Scientist: A tryptophan juts from a helix of our target, a helix-turn-helix transcriptional regulator from Nocardiaceae. Here is its sequence: MSRPVRSAVQYLERNAGTRPTLTGAAAEAHLSPSRLTHLFTQEVGIPFRRYGLWVRLRAVAEHVAAGSDLTRAAVAAGFSDSAHLSRVFKRNFGLTPSALLGMTVDSDAWPTGGPTGADPA

The starting nanobody, numbered sequentially, is: EVQLVESGGGLVQAGGSLRLSCVASGITFPSYYMAWYRQPPGNERDWVATILDRVLFYADSVKGRFTVSRDNAKNTLYLQMNSLEPEDTATYYCWDFLYDIWGQGTLVTVSS

Predicted starting complex, target first:
């Protein structure tokens, strides 16, 4: 990955709970927003917006694994409320509300990470 | 190119067990946000289970019988299917949220 794209990835990772923006990422990368989205897709293989959503969903999962209920996890990850998060889950995964209520945590699973992520031993 | 390949399907008697695998290749980094779906013959594709980092979700019809797990060293998602019923007969697909890609599927047939 080029330095500008690495900067954009790091910006998204740092700002998972604070609603990162394309404009903010572009400023960090010293690129125009249009150039950043093109270069990000070319080098990462994933649209900037989808990567940003993935980072926020990871933050939800981390808060849930730490014992938060879904409502607190959603707000901590920058979603407006649990209903907003539920719509995102339904749109992207097709989950029902009952499935969300029945979620479990696998303590043996490794944390999710982007380019800087690592598997705990 | 990012690819997902399912395997482990086959013919099994009711009450039996199978373990499906979904191997990811060509990925820049693991997403850890993956799901299993199934398509019964002549029907629509149905959601089965999702792993979202360490958080697991199951469809009511499979809860208690199916278990999702992941081996990050092998970039492999698993679906352990126990107490199989004829209604579980379907082609099973894995899907990766981050890359928005599907595998080609693996057929599971549960005979009475």

Colleague: That is target Trp54. All structures and outcomes here are computed, and none is confirmed by experiment. Changes are in the binder, and the residues they touch are the target's. Each trial is compared with the reference, the best design so far.

Scientist: Tyr33 in CDR1 touches Trp54, Leu57 and Arg58, while Phe97 in CDR3 sits among Arg50, Leu53, Trp54, Leu57, Asn92 and Phe93. Does Tyr33→Asp/Phe97→Asn improve complementarity?

Colleague: No, predicted binding is far worse, with no reliable pose. Small polar groups probably cannot cover this largely hydrophobic surface.

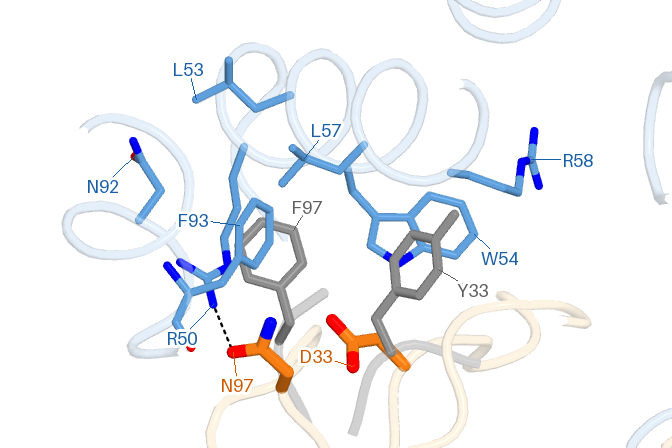
Tyr33→Asp/Phe97→Asn near target Trp54 and Phe93, with old side chains gray, new ones orange and target residues blue. In every panel, a dashed line is a polar contact in that particular model; the text counts only contacts that most of the models share.

Scientist: Is Tyr33→His/Val55→Thr a gain, a loss or neutral? Val55 in CDR2 meets Ala61, Val64 and Met103.

Colleague: A large predicted loss, and the placement is uncertain. Both changes add polarity against nonpolar partners, so either could be responsible.

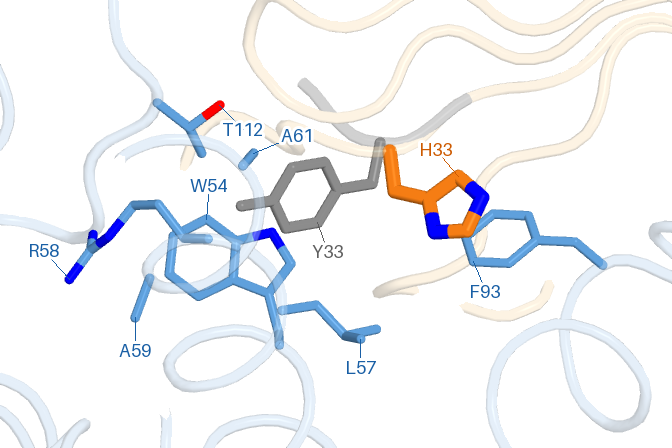
Tyr33→His, overlaid on the reference pose, near target Trp54 and Arg58.

Scientist: Asp53 in CDR2 lies near the like-charged Glu62. How does Tyr33→Arg/Asp53→Ile alter recognition?

Colleague: Predicted recognition worsens, without a dependable pose. Placing arginine near target Arg58 may cost more than relieving the acid pair saves.

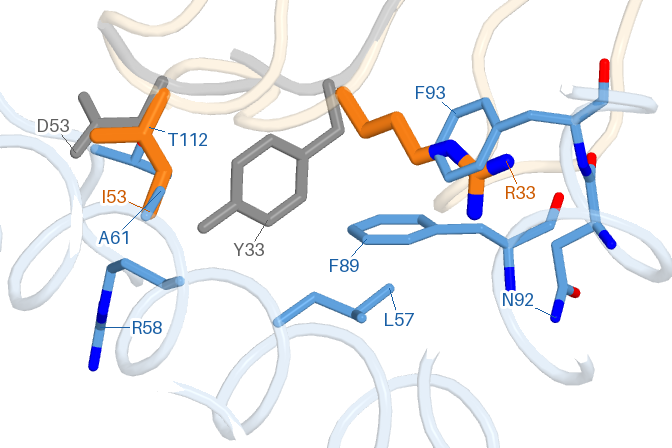
Tyr33→Arg/Asp53→Ile, overlaid on the reference pose, near target Leu57 and Arg58.

Scientist: Tyr32 grazes Trp110, and Leu56 touches Asp106 and pairs backbones with Thr104. Would Tyr32→Leu/Leu56→Gly disrupt binding?

Colleague: Yes, severely in the prediction, and no clear pose emerges. Flexible glycine might loosen that backbone pairing.

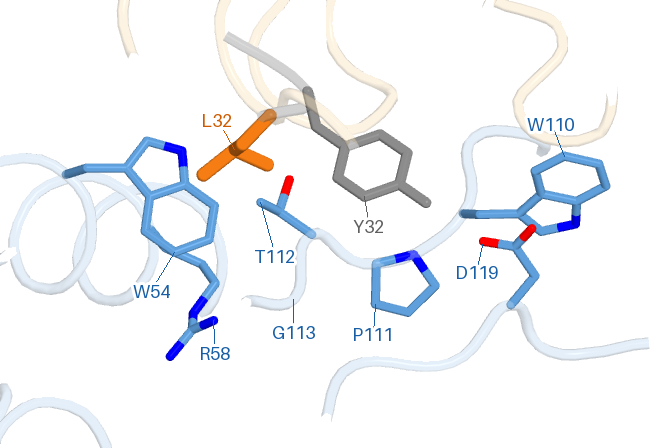
Tyr32→Leu, overlaid on the reference pose, near target Trp54 and Trp110.

Scientist: Leu52 rests against Phe89 and Phe93. Does Leu52→Asn/Asp53→Gly improve the fit?

Colleague: No, modelled binding is much worse and the pose uncertain. An amide probably suits those aromatic rings poorly.

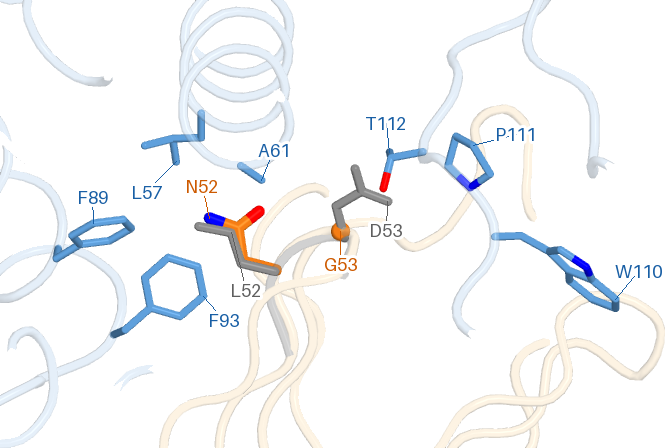
Leu52→Asn/Asp53→Gly, overlaid on the reference pose, near target Phe89 and Phe93.

Scientist: How would you label Tyr33→Leu/Leu52→Phe, which alters the contacts around target Leu57 and Phe89?

Colleague: Neutral, as predicted. The pose shifts, Leu33 meets Phe93, and Phe52 covers Leu57, Ala61 and Phe89. Keeping both hydrophobic seems to let them trade partners.

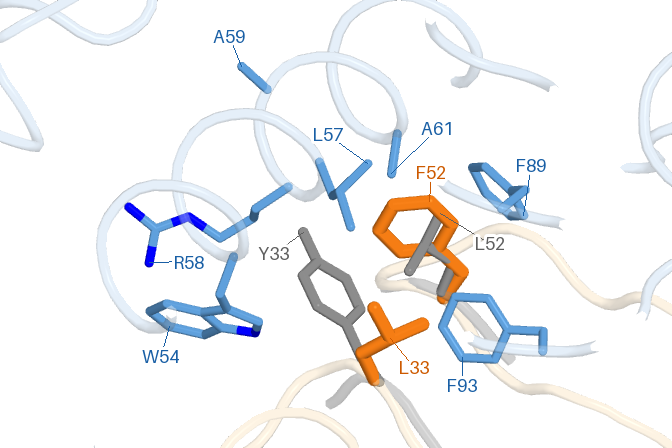
Tyr33→Leu/Leu52→Phe among target Leu57, Ala61, Phe89 and Phe93.

Scientist: Phe29 lies against Val44 and Tyr51, while Tyr58 brushes Ala99 and Thr104. What does Phe29→Ser/Tyr58→Gly do to recognition?

Colleague: It is predicted to worsen, with no trustworthy pose. Losing Phe29's ring plausibly uncovers a hydrophobic patch, though Tyr58 may matter too.

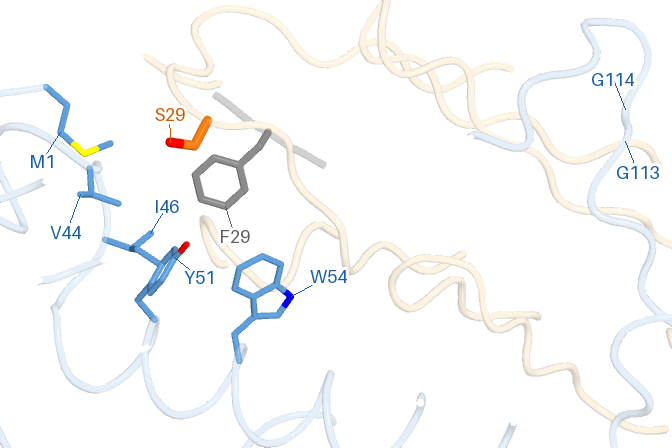
Phe29→Ser near target Val44, Ile46 and Tyr51.

Scientist: Would Leu56→Lys/Tyr99→His disrupt binding? Leu56 lies by Asp106, and Tyr99 leans on Ile46.

Colleague: Yes, predicted binding weakens and the pose is unresolved. Lysine might complement Asp106, but any benefit is apparently outweighed by lost nonpolar contact.

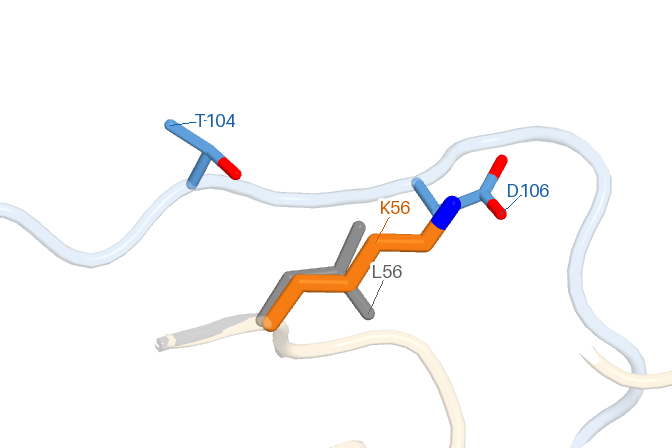
Leu56→Lys, overlaid on the reference pose, beside target Thr104 and Asp106.

Scientist: Pro30 only skims Trp54, and Asp53 still neighbors Glu62. Does Pro30→Asp/Asp53→Gly improve complementarity?

Colleague: Yes, predicted binding improves, and this becomes the reference. Asp30 touches Trp110 and Pro115 and hydrogen-bonds to Thr116's backbone. Gly53 makes little contact but removes the like-charge pairing, and binder Tyr32 settles against Arg58 and Trp110. Either change could contribute.

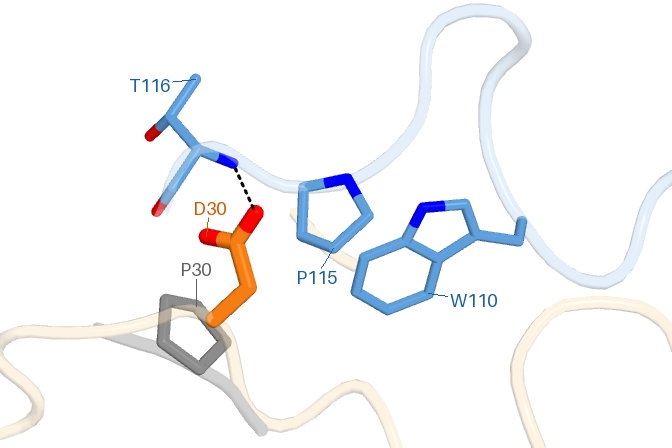
Pro30→Asp beside target Trp110, Pro115 and Thr116.

Scientist: Thr28 has no steady partner, and Phe97 fills its pocket beside Trp54. Gain, loss or neutral for Thr28→Ile/Phe97→Glu?

Colleague: A large computed loss, with no credible pose. Burying a charge there is probably costly, even with target Arg50 nearby.

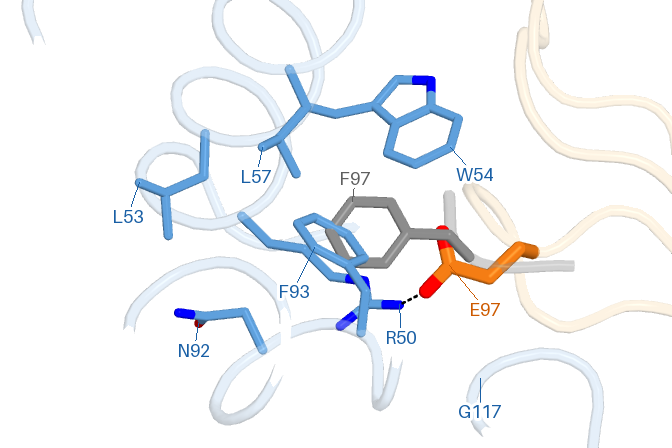
Phe97→Glu among target Arg50, Trp54, Leu57 and Phe93.

Scientist: Arg54 touches Ala65, Ser107 and Trp110 and pairs backbones with Asp106. Phe57 contacts Leu95, Leu100 and Met103. How does Arg54→Tyr/Phe57→Val affect recognition?

Colleague: Modelled recognition worsens. Tyr54 keeps Trp110 and bonds to Gly117's backbone, but the Asp106 pairing disappears. Val57 hardly reaches Leu95, suggesting valine is too short.

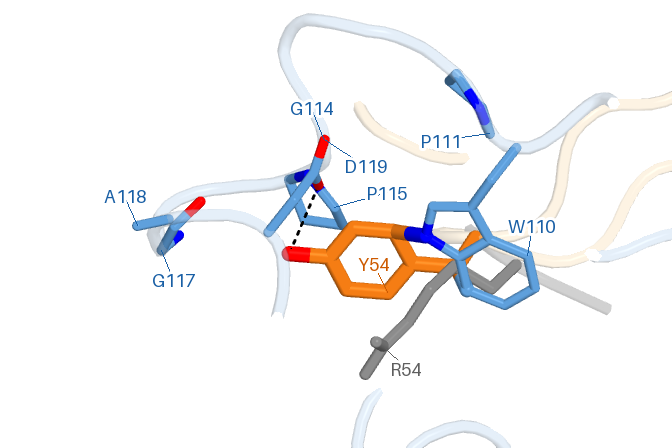
Arg54→Tyr near target Trp110 and Gly117.

Scientist: Ile51 grazes Ala109, and Phe97 occupies the pocket. Would Ile51→Thr/Phe97→His disrupt binding?

Colleague: Yes, it is predicted to weaken. The pose shifts and Thr51 finds no steady partner. His97 keeps the backbone bond to Arg50, Trp54 and Phe93 as contacts, but loses Leu53, Leu57 and Asn92. A smaller, polar ring seems to fill the pocket poorly.

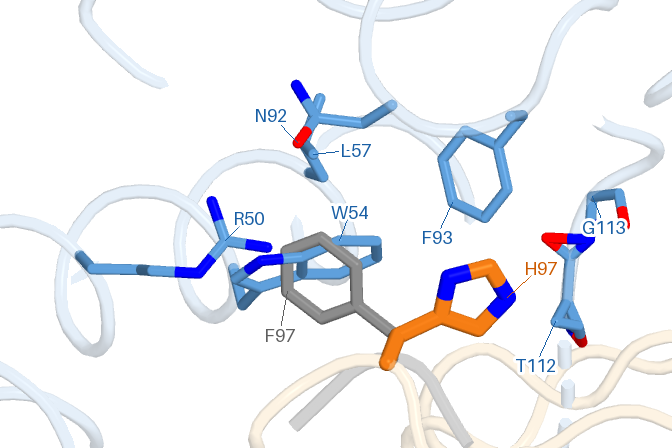
Phe97→His near target Arg50, Trp54 and Phe93.

Scientist: Tyr33 now touches Trp54, Leu57 and Phe93, and Phe57 lies on Leu95, Leu100 and Met103. Does Tyr33→Leu/Phe57→Ile improve the fit?

Colleague: Yes, predicted binding improves greatly, making this the reference. Leu33 retains Leu57 and Phe93, while Ile57 keeps the old partners and adds Ala99. Branched aliphatic chains may nest better here, though neither change is isolated.

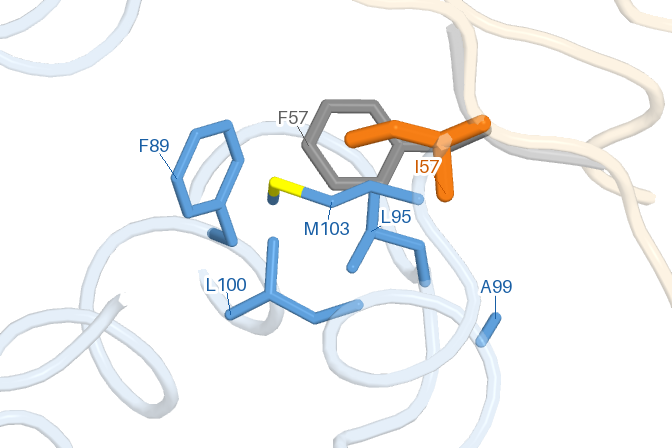
Phe57→Ile among target Leu95, Ala99, Leu100 and Met103.

Scientist: Phe29 now spans Val44, Ile46, Tyr51, Gly117 and Ala118, and Phe97 remains beside Trp54. Which label fits Phe29→Trp/Phe97→Gly?

Colleague: A large predicted loss. Trp29 makes no lasting contact, and Gly97 keeps only the backbone bond to Arg50. Binder Tyr37 and Trp47 also lose contacts. An emptied pocket and an oversized ring could both contribute.

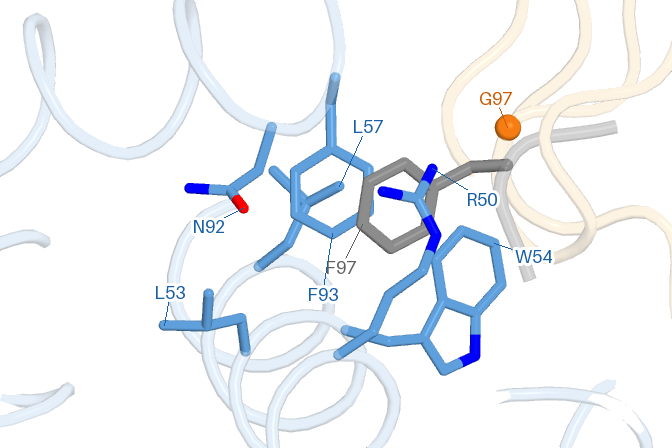
Phe97→Gly among target Arg50, Leu53, Trp54 and Phe93.

Scientist: Leu52 touches Leu57, Ala61 and Phe89, while Gly53 skims Ala109 and Trp110. How does Leu52→Ile/Gly53→Phe alter recognition?

Colleague: Predicted recognition is essentially unchanged. Phe53 gains partners including Glu62, Ala65 and Trp110, but Ile52 and binder Phe97 both lose target Leu57. These effects may cancel.

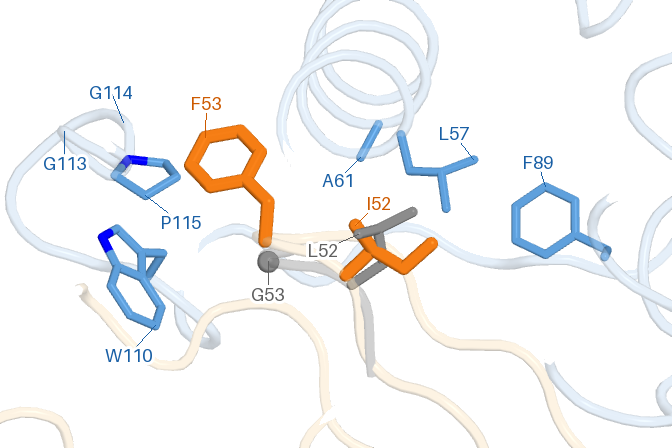
Leu52→Ile/Gly53→Phe near target Ala61, Phe89 and Trp110.

Scientist: Tyr32 contacts Trp54, Arg58, Ala61 and Trp110, and Leu98 contacts Ile46, Tyr51 and Trp54. Would Tyr32→Phe/Leu98→Met disrupt binding?

Colleague: Yes, computed binding falls. Met98 keeps the same partners, but Phe32 loses Trp110. Tyrosine's hydroxyl may help reach that loop, or flexible methionine may fit less snugly.

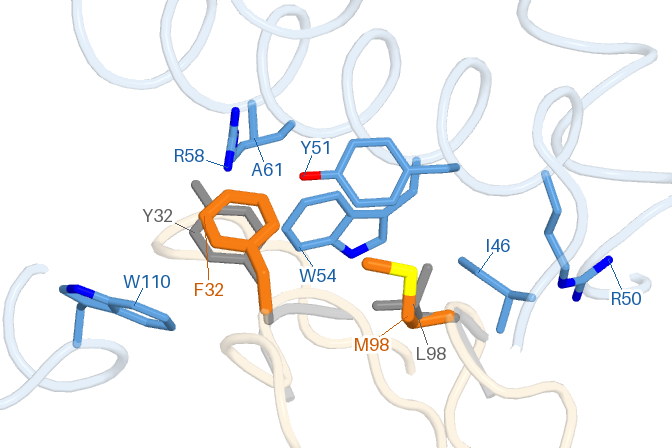
Tyr32→Phe/Leu98→Met near target Ile46, Trp54 and Trp110.

Scientist: Ser31 brushes Trp110, and Asp100 forms a salt bridge with Arg50. Does Ser31→Pro/Asp100→Asn improve complementarity?

Colleague: No, predicted binding stays about level. Pro31 has no steady contact, and Asn100 still touches Arg50 without the salt bridge, which therefore seems dispensable.

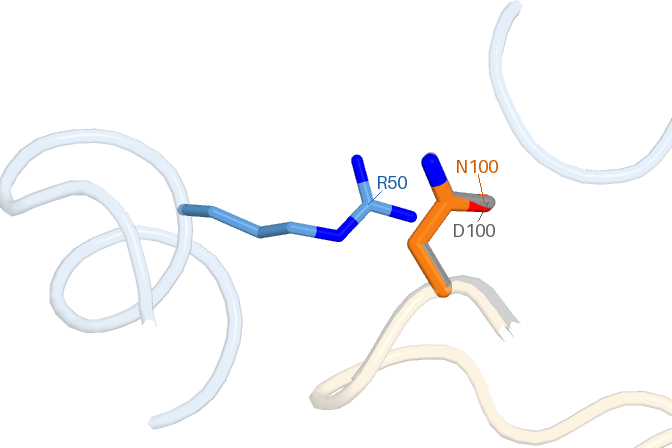
Asp100→Asn beside target Arg50.

Scientist: Asp30 sits against Trp110 and Thr116, and Ile57 against Leu95, Ala99, Leu100 and Met103. Is Asp30→Asn/Ile57→Phe a gain, a loss or neutral?

Colleague: A predicted loss. Asn30 only grazes Trp54 and Trp110, and Phe57 gives up Ala99. Either loosened contact could explain it.

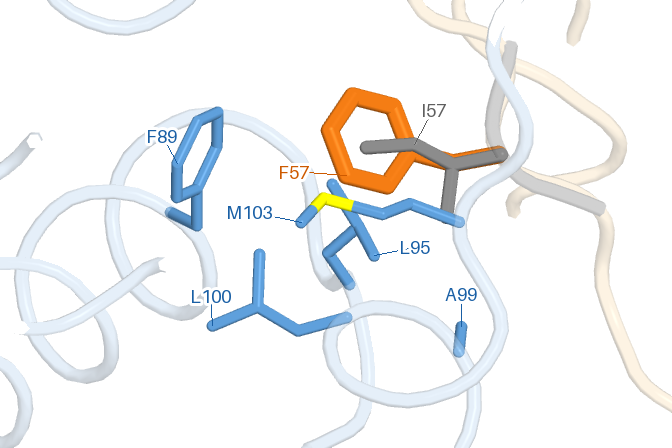
Ile57→Phe among target Leu95, Ala99, Leu100 and Met103.

Scientist: Which design is best overall?

Colleague: The one carrying Pro30→Asp/Tyr33→Leu/Asp53→Gly/Phe57→Ile, predicted to bind far better than the start, with a confidently modelled interface: EVQLVESGGGLVQAGGSLRLSCVASGITFDSYLMAWYRQPPGNERDWVATILGRVLIYADSVKGRFTVSRDNAKNTLYLQMNSLEPEDTATYYCWDFLYDIWGQGTLVTVSS

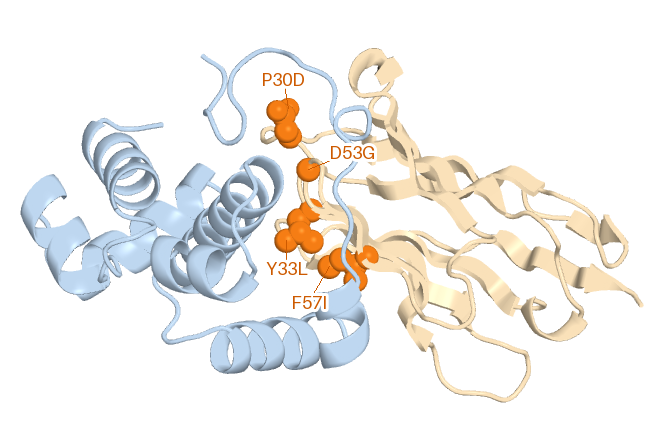
The final complex, with the target pale blue, the binder pale orange and changed side chains as orange spheres.

Scientist: What does this target want from a binder?

Colleague: The predictions favor hydrophobic coverage of its helices. Binder Phe97 fills the pocket by target Trp54, Leu57 and Phe93, flanked by Leu33 and a nonpolar residue at 52. Binder Phe29 and Leu98 cover target Ile46 and Tyr51, while Val55 and Ile57 meet the patch around target Met103.

They also favor binder Asp30 and Tyr32 against target Trp110, and backbone pairing from binder Arg54 and Leu56 to target Asp106 and Thr104. Binder positions 31, 53 and 100 look more tolerant, though an acid at 53 faces target Glu62. Since the changes came in pairs, individual roles are inferred, but the predictions argue against polar or charged side chains at 33, 52 and 97, and against shrinking 29 or 97.